User: The target is a histidine kinase from Chloroflexota, possibly just one domain: MPNIDQATFDNLKQMSGEDFINELIDTCLEDAPKLVMELRAALAAQDSDSFRRAAHSLKSNAATFGALGVAELAKELETLGRENRLTDAGNRLTVLDEAVKSACSELRGLKS
The starting nanobody, numbered sequentially along its chain, is: EVQLVESGGGLVQAGGSLRLSCVASGILDDFSLVAWYRQPPGNERDWVATIFGRLTRYADSVKGRFTVSRDNAKNTLYLQMNSLEPEDTATYYCWDYHRDIWGQGTLVTVSS

A model of the two together, with the target as the first chain:
Amino acid sequence: MPNIDQATFDNLKQMSGEDFINELIDTCLEDAPKLVMELRAALAAQDSDSFRRAAHSLKSNAATFGALGVAELAKELETLGRENRLTDAGNRLTVLDEAVKSACSELRGLKS
Amino acid sequence: EVQLVESGGGLVQAGGSLRLSCVASGILDDFSLVAWYRQPPGNERDWVATIFGRLTRYADSVKGRFTVSRDNAKNTLYLQMNSLEPEDTATYYCWDYHRDIWGQGTLVTVSS
């Protein structure tokens, strides 16, 4: 399965045009790793609200670009934050970090 | 379910200013791709401006006169319209890309 859903990405590209799509991709490449770092910091601090908000933001960002696997992992983390269950995170942040890196690599290749 | 509600429209003299608001009933943050459109009387709906995080993009006809912004704490999108012209007369709509939802619109009338 590709890390980026082609139909979702093509729809974003059609709406944004050639010039703007590259700027949108660059923003995602900058922001997604920062959101993973925010999740790690919130987990270390046992800050469920910050964890939930960062997970929500990553879910929205990933869904916009078609990184649906990342979006699904982020949705699970958002639920843990909402339910104040950060201790149940397990290895999800490690899996998420790997998924984000793979999705970002694919997005970088989609720039024109 | 999330709803968008526009407000701030009205009658204004040419050269004047208005600020439109679009309030969402759900989260509207830097990772939400949102846009303003307008529909002049008897015409098709035209794109006006888009905001995604720190990125903004404007139609040529409004560039330099209109500014889109967002208040994440209030889940509100703004459109500041300056140097209004009669050709800016339209019903203005906000649109959430990811959710594919529109507000009901707010009418702006610019008199000469």
């Amino acid at each position: 399965m590709p890390n980026i859903d082609q139909a979702t990405f093509d729809n974003l590209k059609q709406m944004s045009g050639e010039d703007f799509i590259n700027e949108l991709i660059d923003t995602c490449l900058e922001d997604a790793p920062k959101l993973v770092m925010e999740l790690r910091a919130a987990l270390a601090a046992q800050d469920s609200d910050s964890f939930r908000r960062a997970a929500h933001s990553l879910k929205s960002n990933a869904a916009t670009f078609g990184a649906l696997g990342v979006a699904e992992l982020a949705k699970e983390l958002e639920t843990l934050g909402r339910e104040n269950r950060l201790t149940d995170a397990g290895n999800r942040l490690t899996v998420l970090d790997e998924a984000v890196k793979s999705a970002c690599s694919e997005l970088r290749g989609l720039k024109s | 379910e999330v709803q968008l509600v526009e407000s701030g429209g009205g009658l204004v003299q040419a050269g004047g200013s208005l600020r439109l608001s679009c309030v969402a009933s759900g989260i509207l943050d830097d990772f939400s791709l949102v846009a303003w459109y307008r529909q002049p009387p008897g015409n098709e709906r035209d794109w006006v401006a888009t905001i995604f995080g720190r990125l903004t993009r404007y139609a040529d006809s409004v560039k330099g006169r209109f500014t889109v912004s967002r208040d994440n704490a209030k889940n509100t999108l703004y459109l500041q319209m300056n140097s209004l012209e009669p050709e800016d007369t339209a019903t203005y709509y906000c649109w959430d890309y990811h959710r594919d939802i529109w507000g009901q619109g707010t009418l702006v009338t610019v008199s000469s």

Reply: All structures and binding effects discussed here are computed predictions, not measurements.

User: Is F31->D with R57->L expected to enhance or reduce affinity?

Reply: It is expected to reduce it. The binder's F31, in CDR1, packs against target D31, L35, S57 and N61, while its R57, in CDR2, hydrogen-bonds to the target's S16 backbone and touches F20. The variant has no reliable pose, so neither mutation can be singled out.

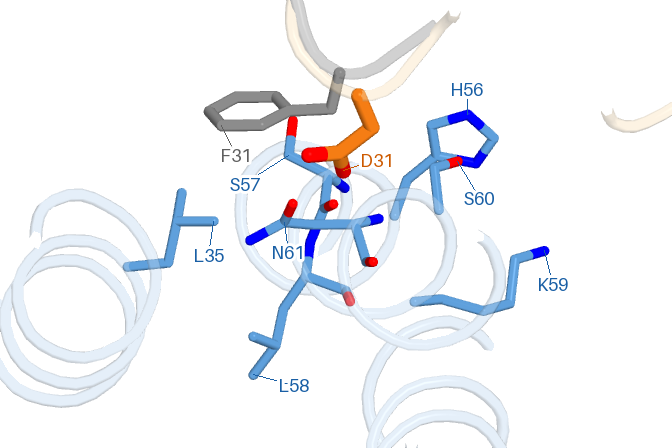
F31->D laid onto the earlier pose near target L35, S57 and N61, with the old side chain gray, the new one orange and target residues blue. Only one of the repeated predictions is pictured each time, with dashes for its possible hydrogen bonds; a bond that most other predictions lack is treated as absent in the text.

User: Is R54->I with L55->I a predicted improvement or regression?

Reply: A regression. In the binder's CDR2, R54 forms a salt bridge with target E30, and L55 rests on target F20, E23 and L24. Isoleucine cannot supply that charge, though the new pose is too uncertain to read.

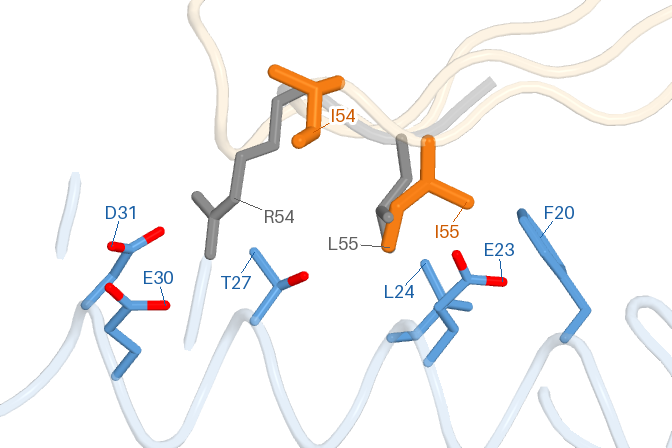
R54->I and L55->I beside target F20, E23, L24 and E30.

User: Does L55->F with R57->P reduce predicted binding?

Reply: Yes, it does. Both original side chains lean on target F20. Phenylalanine adds bulk and proline restricts the backbone, but without a dependable pose either explanation is a guess.

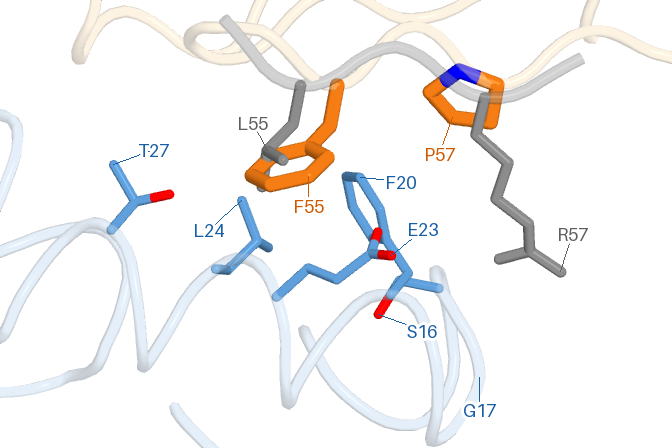
L55->F and R57->P near target S16, F20 and L24.

User: In which direction does F31->I alone push modelled binding?

Reply: Downward, with no trustworthy pose. Isoleucine is also hydrophobic, so the target surface around L35 and N61 probably wants the ring's size or flat shape.

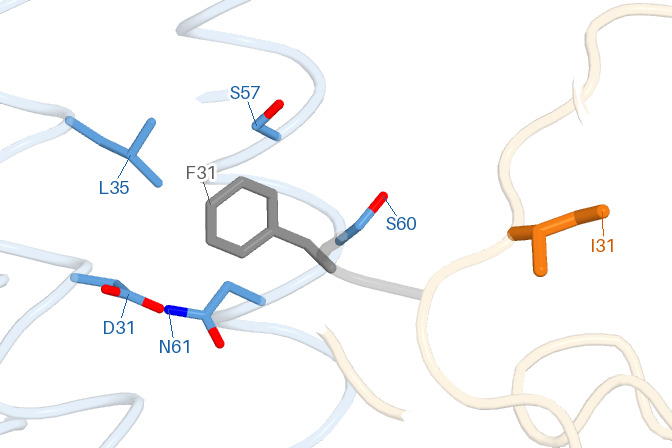
F31->I laid onto the earlier pose, with target D31, L35, S57 and N61.

User: Should F31->D with W95->L enhance or reduce affinity?

Reply: It is expected to reduce it. The binder gives up both the F31 ring and W95, which packs from CDR3 onto target M15. The pose is unresolved, though aspartate might be repelled by the target's own D31.

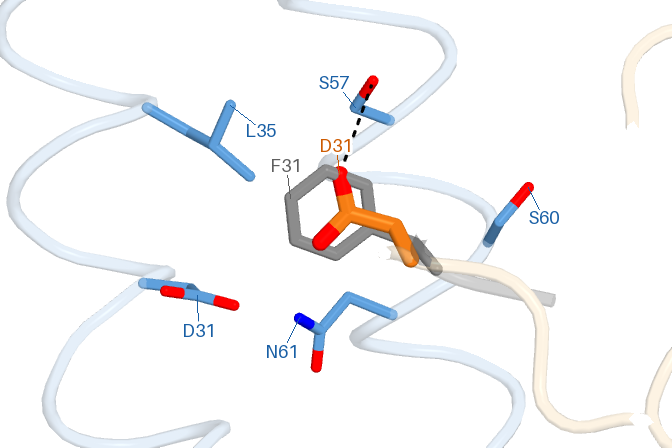
F31->D near target D31, L35 and N61.

User: Is I27->H with F52->D predicted to be a step forward or back?

Reply: A step back. The binder's I27, in CDR1, touches target H56, and its F52, in CDR2, covers target L24, T27 and F65. A charge should suit that mostly hydrophobic patch poorly, but no clear pose emerges to confirm it.

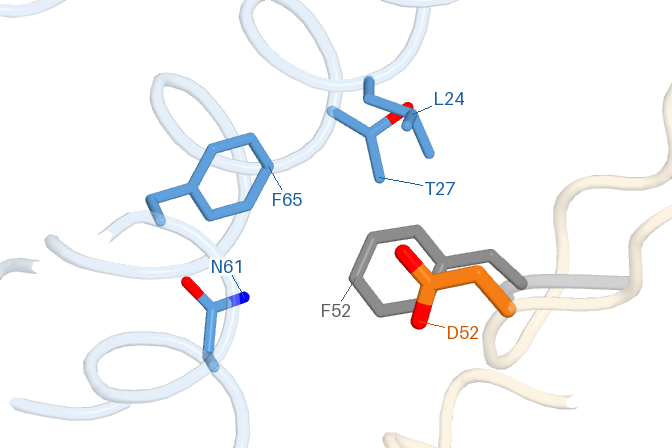
F52->D beside target L24, T27 and F65.

User: Does L55->M with R57->M weaken predicted binding?

Reply: Yes, and the starting design remains the current lead. Methionine could pack near target F20, but it lacks leucine's branched shape and cannot donate arginine's hydrogen bond to the S16 backbone. The new contacts cannot be placed reliably.

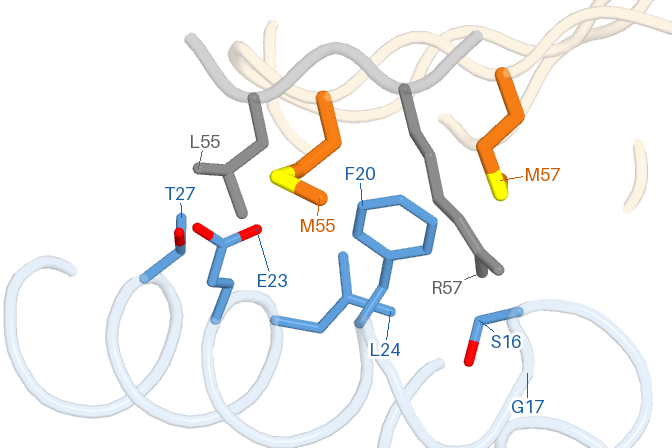
L55->M and R57->M near target S16, F20 and E23.

User: Which way does H98->L move computed binding?

Reply: Sharply upward, making this the current lead. In the binder's CDR3, histidine touches only target A63, whereas leucine packs on both S60 and A63. A nonpolar side chain seems to fit better over these small helix residues.

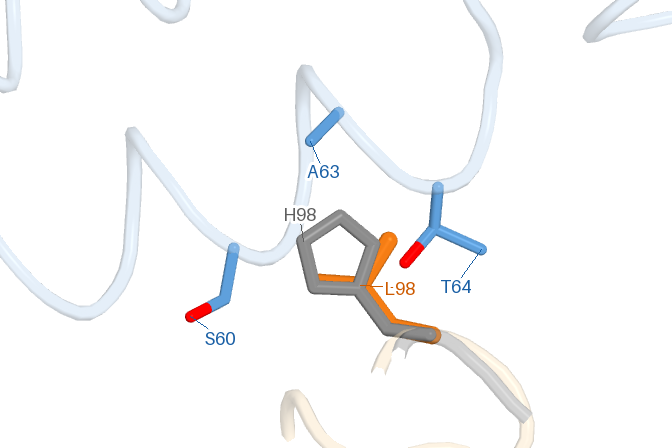
H98->L with target S60, A63 and T64.

User: Is L55->H expected to enhance or reduce affinity?

Reply: It is expected to reduce it greatly. Histidine keeps target F20 and hydrogen-bonds to E23 and T27, but loses L24, as does the binder's L33. The polar bonds apparently cannot repay the lost hydrophobic packing.

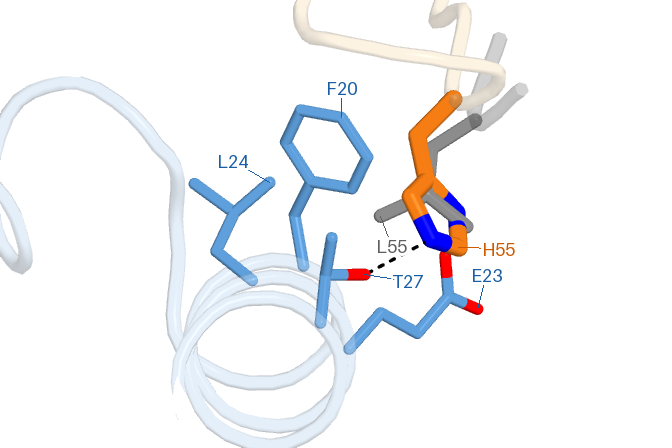
L55->H among target F20, E23, L24 and T27.

User: Is L55->K with L98->I a predicted improvement or regression?

Reply: A regression. Lysine packs on target F20 and E23 but misses L24, and isoleucine keeps target A63 but misses S60. The binder's R57 gains a bond to the S16 backbone, yet its F31 loses target N61 and its L33 loses L24. Either mutation could be responsible.

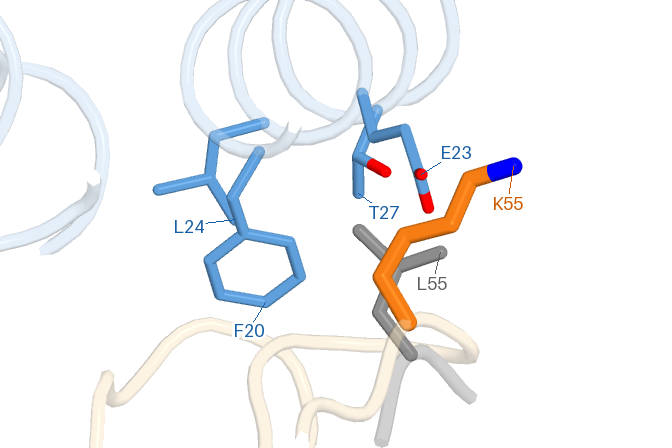
L55->K beside target F20, E23 and L24.

User: Does S32->N with F52->Y reduce predicted binding?

Reply: No, it increases it, and both join the current lead. Tyrosine stays on target L24 and F65, trading T27 packing for a hydrogen bond to N61. In CDR1, asparagine grazes target S60, where serine had no steady contact. The new bond is a plausible cause, but neither mutation is tested alone.

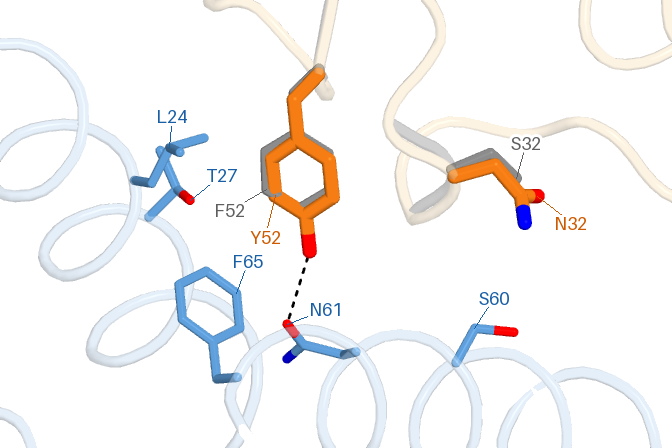
F52->Y and S32->N with target L24, S60, N61 and F65.

User: In which direction does L98->Q push modelled binding?

Reply: Steeply downward. Leucine's packing on target S60 and A63 gives way to glancing contact with S60 and T64, and the binder's L33 loses target M15. Like histidine, glutamine may be too polar here.

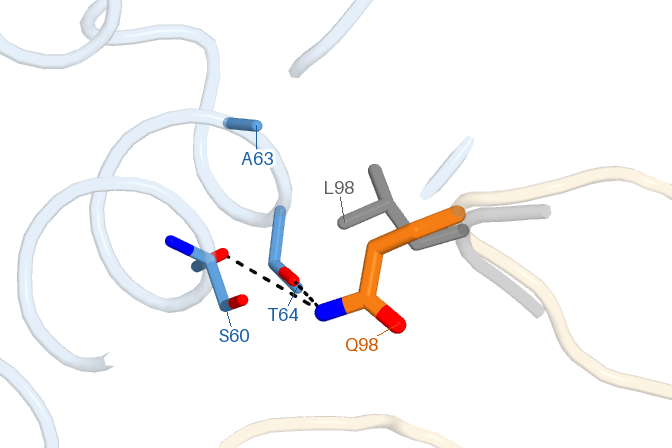
L98->Q near target S60, A63 and T64.

User: Is L33->F expected to raise or lower affinity?

Reply: It is expected to lower it considerably. This CDR1 position shifts from target M15 and L24 to L12, F20 and L24. Despite some new contacts elsewhere, the binder loses hydrogen bonds from Y52 to target N61 and from Y97 to the target's L12 backbone. The ring may be crowding its neighbors.

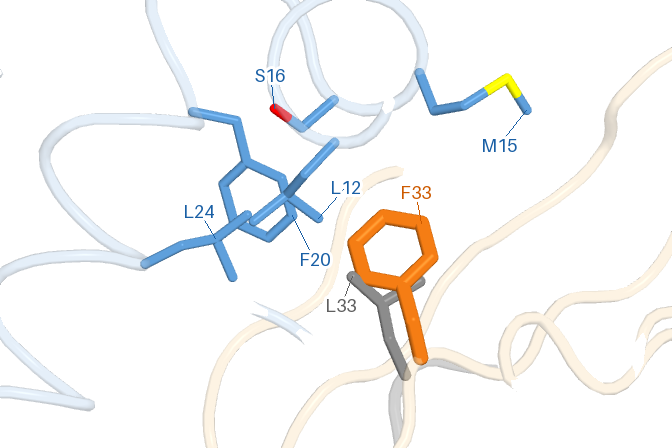
L33->F among target L12, M15, F20 and L24.

User: Is D30->G with G53->S a predicted gain or loss?

Reply: Neither; it performs on par, and the current lead stays. Neither original residue holds a steady contact. Glycine in CDR1 brushes target H56, and serine in CDR2 hydrogen-bonds to target D31, to no evident benefit.

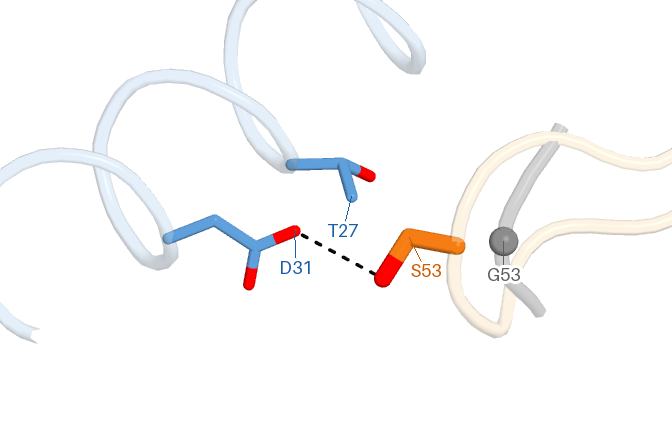
G53->S with target T27 and D31.

User: Does F31->L with R54->I reduce predicted binding?

Reply: Yes. Neither new side chain keeps a steady contact, so the binder loses both the ring's broad packing and the salt bridge to target E30. Their separate costs are unknown.

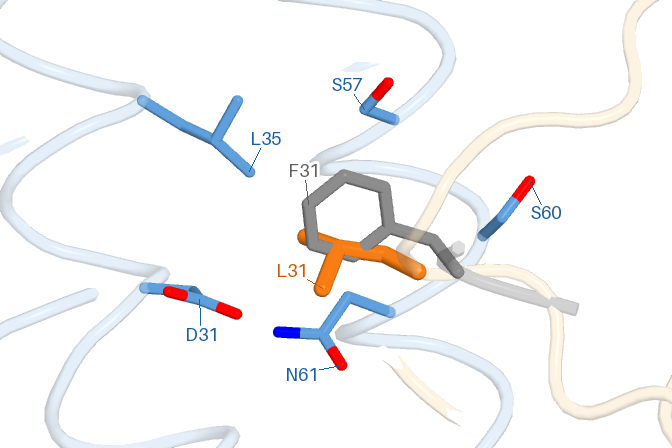
F31->L near target D31, L35, S57 and N61.

User: Which way does D30->G with V34->A move computed binding?

Reply: Nowhere much, so neither is kept. These CDR1 positions have no stable contact with the target before or after, which probably explains the indifference.

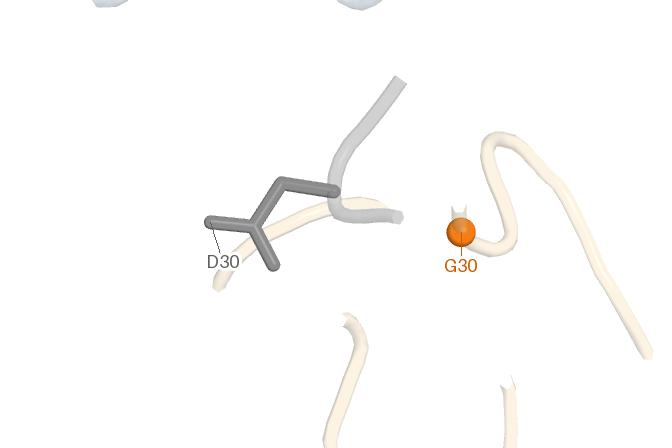
D30->G with the old binder laid onto the new pose and no target residue close enough to draw.

User: Is Y52->W expected to enhance or reduce affinity?

Reply: It is expected to reduce it greatly. Tryptophan packs more widely, on target L24, T27, N61, T64 and F65, but drops the hydrogen bond to N61. Phenylalanine lacks that bond too, so excess bulk may also matter.

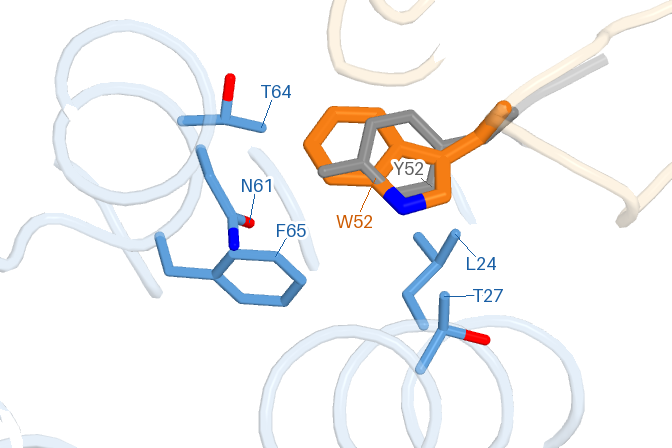
Y52->W among target L24, T27, N61, T64 and F65.

User: Is L33->F with Y97->R a predicted improvement or regression?

Reply: An improvement, and both enter the current lead. In CDR3, arginine keeps tyrosine's packing on target L12 and M15. It gives up T64 packing and the L12 backbone bond, but hydrogen-bonds to N11 and the backbones of T8 and T64. The binder's F33 now touches only target L12, while its F31 gains S60 and its Y52 gains T64. Since L33->F alone fares much worse, arginine appears to compensate, perhaps by making room, though it is never tested alone.

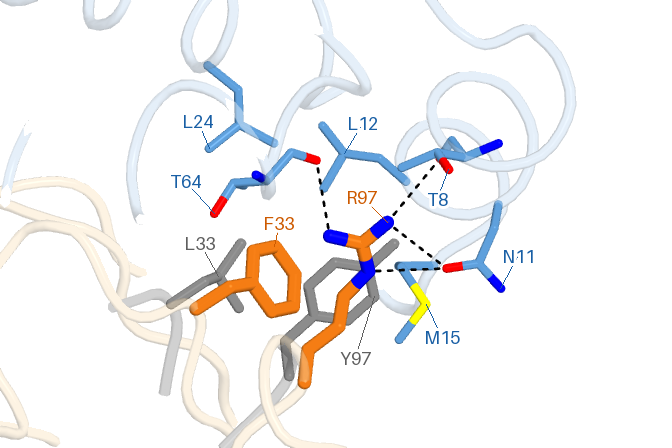
Y97->R and L33->F with target T8, N11, L12, M15 and T64.

User: Which design comes out best overall?

Reply: That last variant, carrying S32->N, L33->F, F52->Y, Y97->R and H98->L. It has a confidently modelled interface and is predicted to bind far better than the start.
Its sequence is: EVQLVESGGGLVQAGGSLRLSCVASGILDDFNFVAWYRQPPGNERDWVATIYGRLTRYADSVKGRFTVSRDNAKNTLYLQMNSLEPEDTATYYCWDRLRDIWGQGTLVTVSS

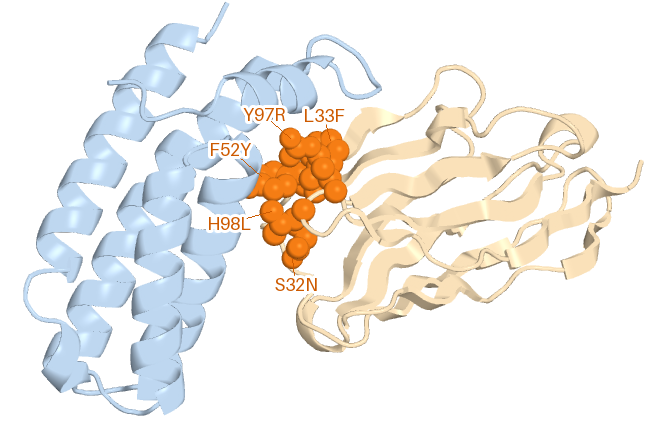
The final complex, with the target pale blue, the binder pale orange and side chains that differ from the start as orange spheres.

User: What does this target want from a binder?

Reply: The predictions favor well-fitted hydrophobic side chains against its helices. On the binder, that means phenylalanine at 31 over target L35 and N61, leucine at 55 on target F20 and L24, and leucine at 98 on target S60 and A63. At 52 they favor a single aromatic ring on target L24 and F65, with tyrosine also bonding to N61. Arginine at 97, paired with phenylalanine at 33, suits the area around target L12.

The binder's R54 and R57 finish in salt bridges with target E30 and E23, while its I27 and W95 pack on target H56 and M15. These look worth keeping, though they are only ever changed alongside other residues.

The predictions disfavor polar side chains at 55 or 98, losing the ring at 31, tryptophan at 52, and phenylalanine at 33 while 97 is tyrosine. Extra contacts or hydrogen bonds offer little when they disturb the existing fit.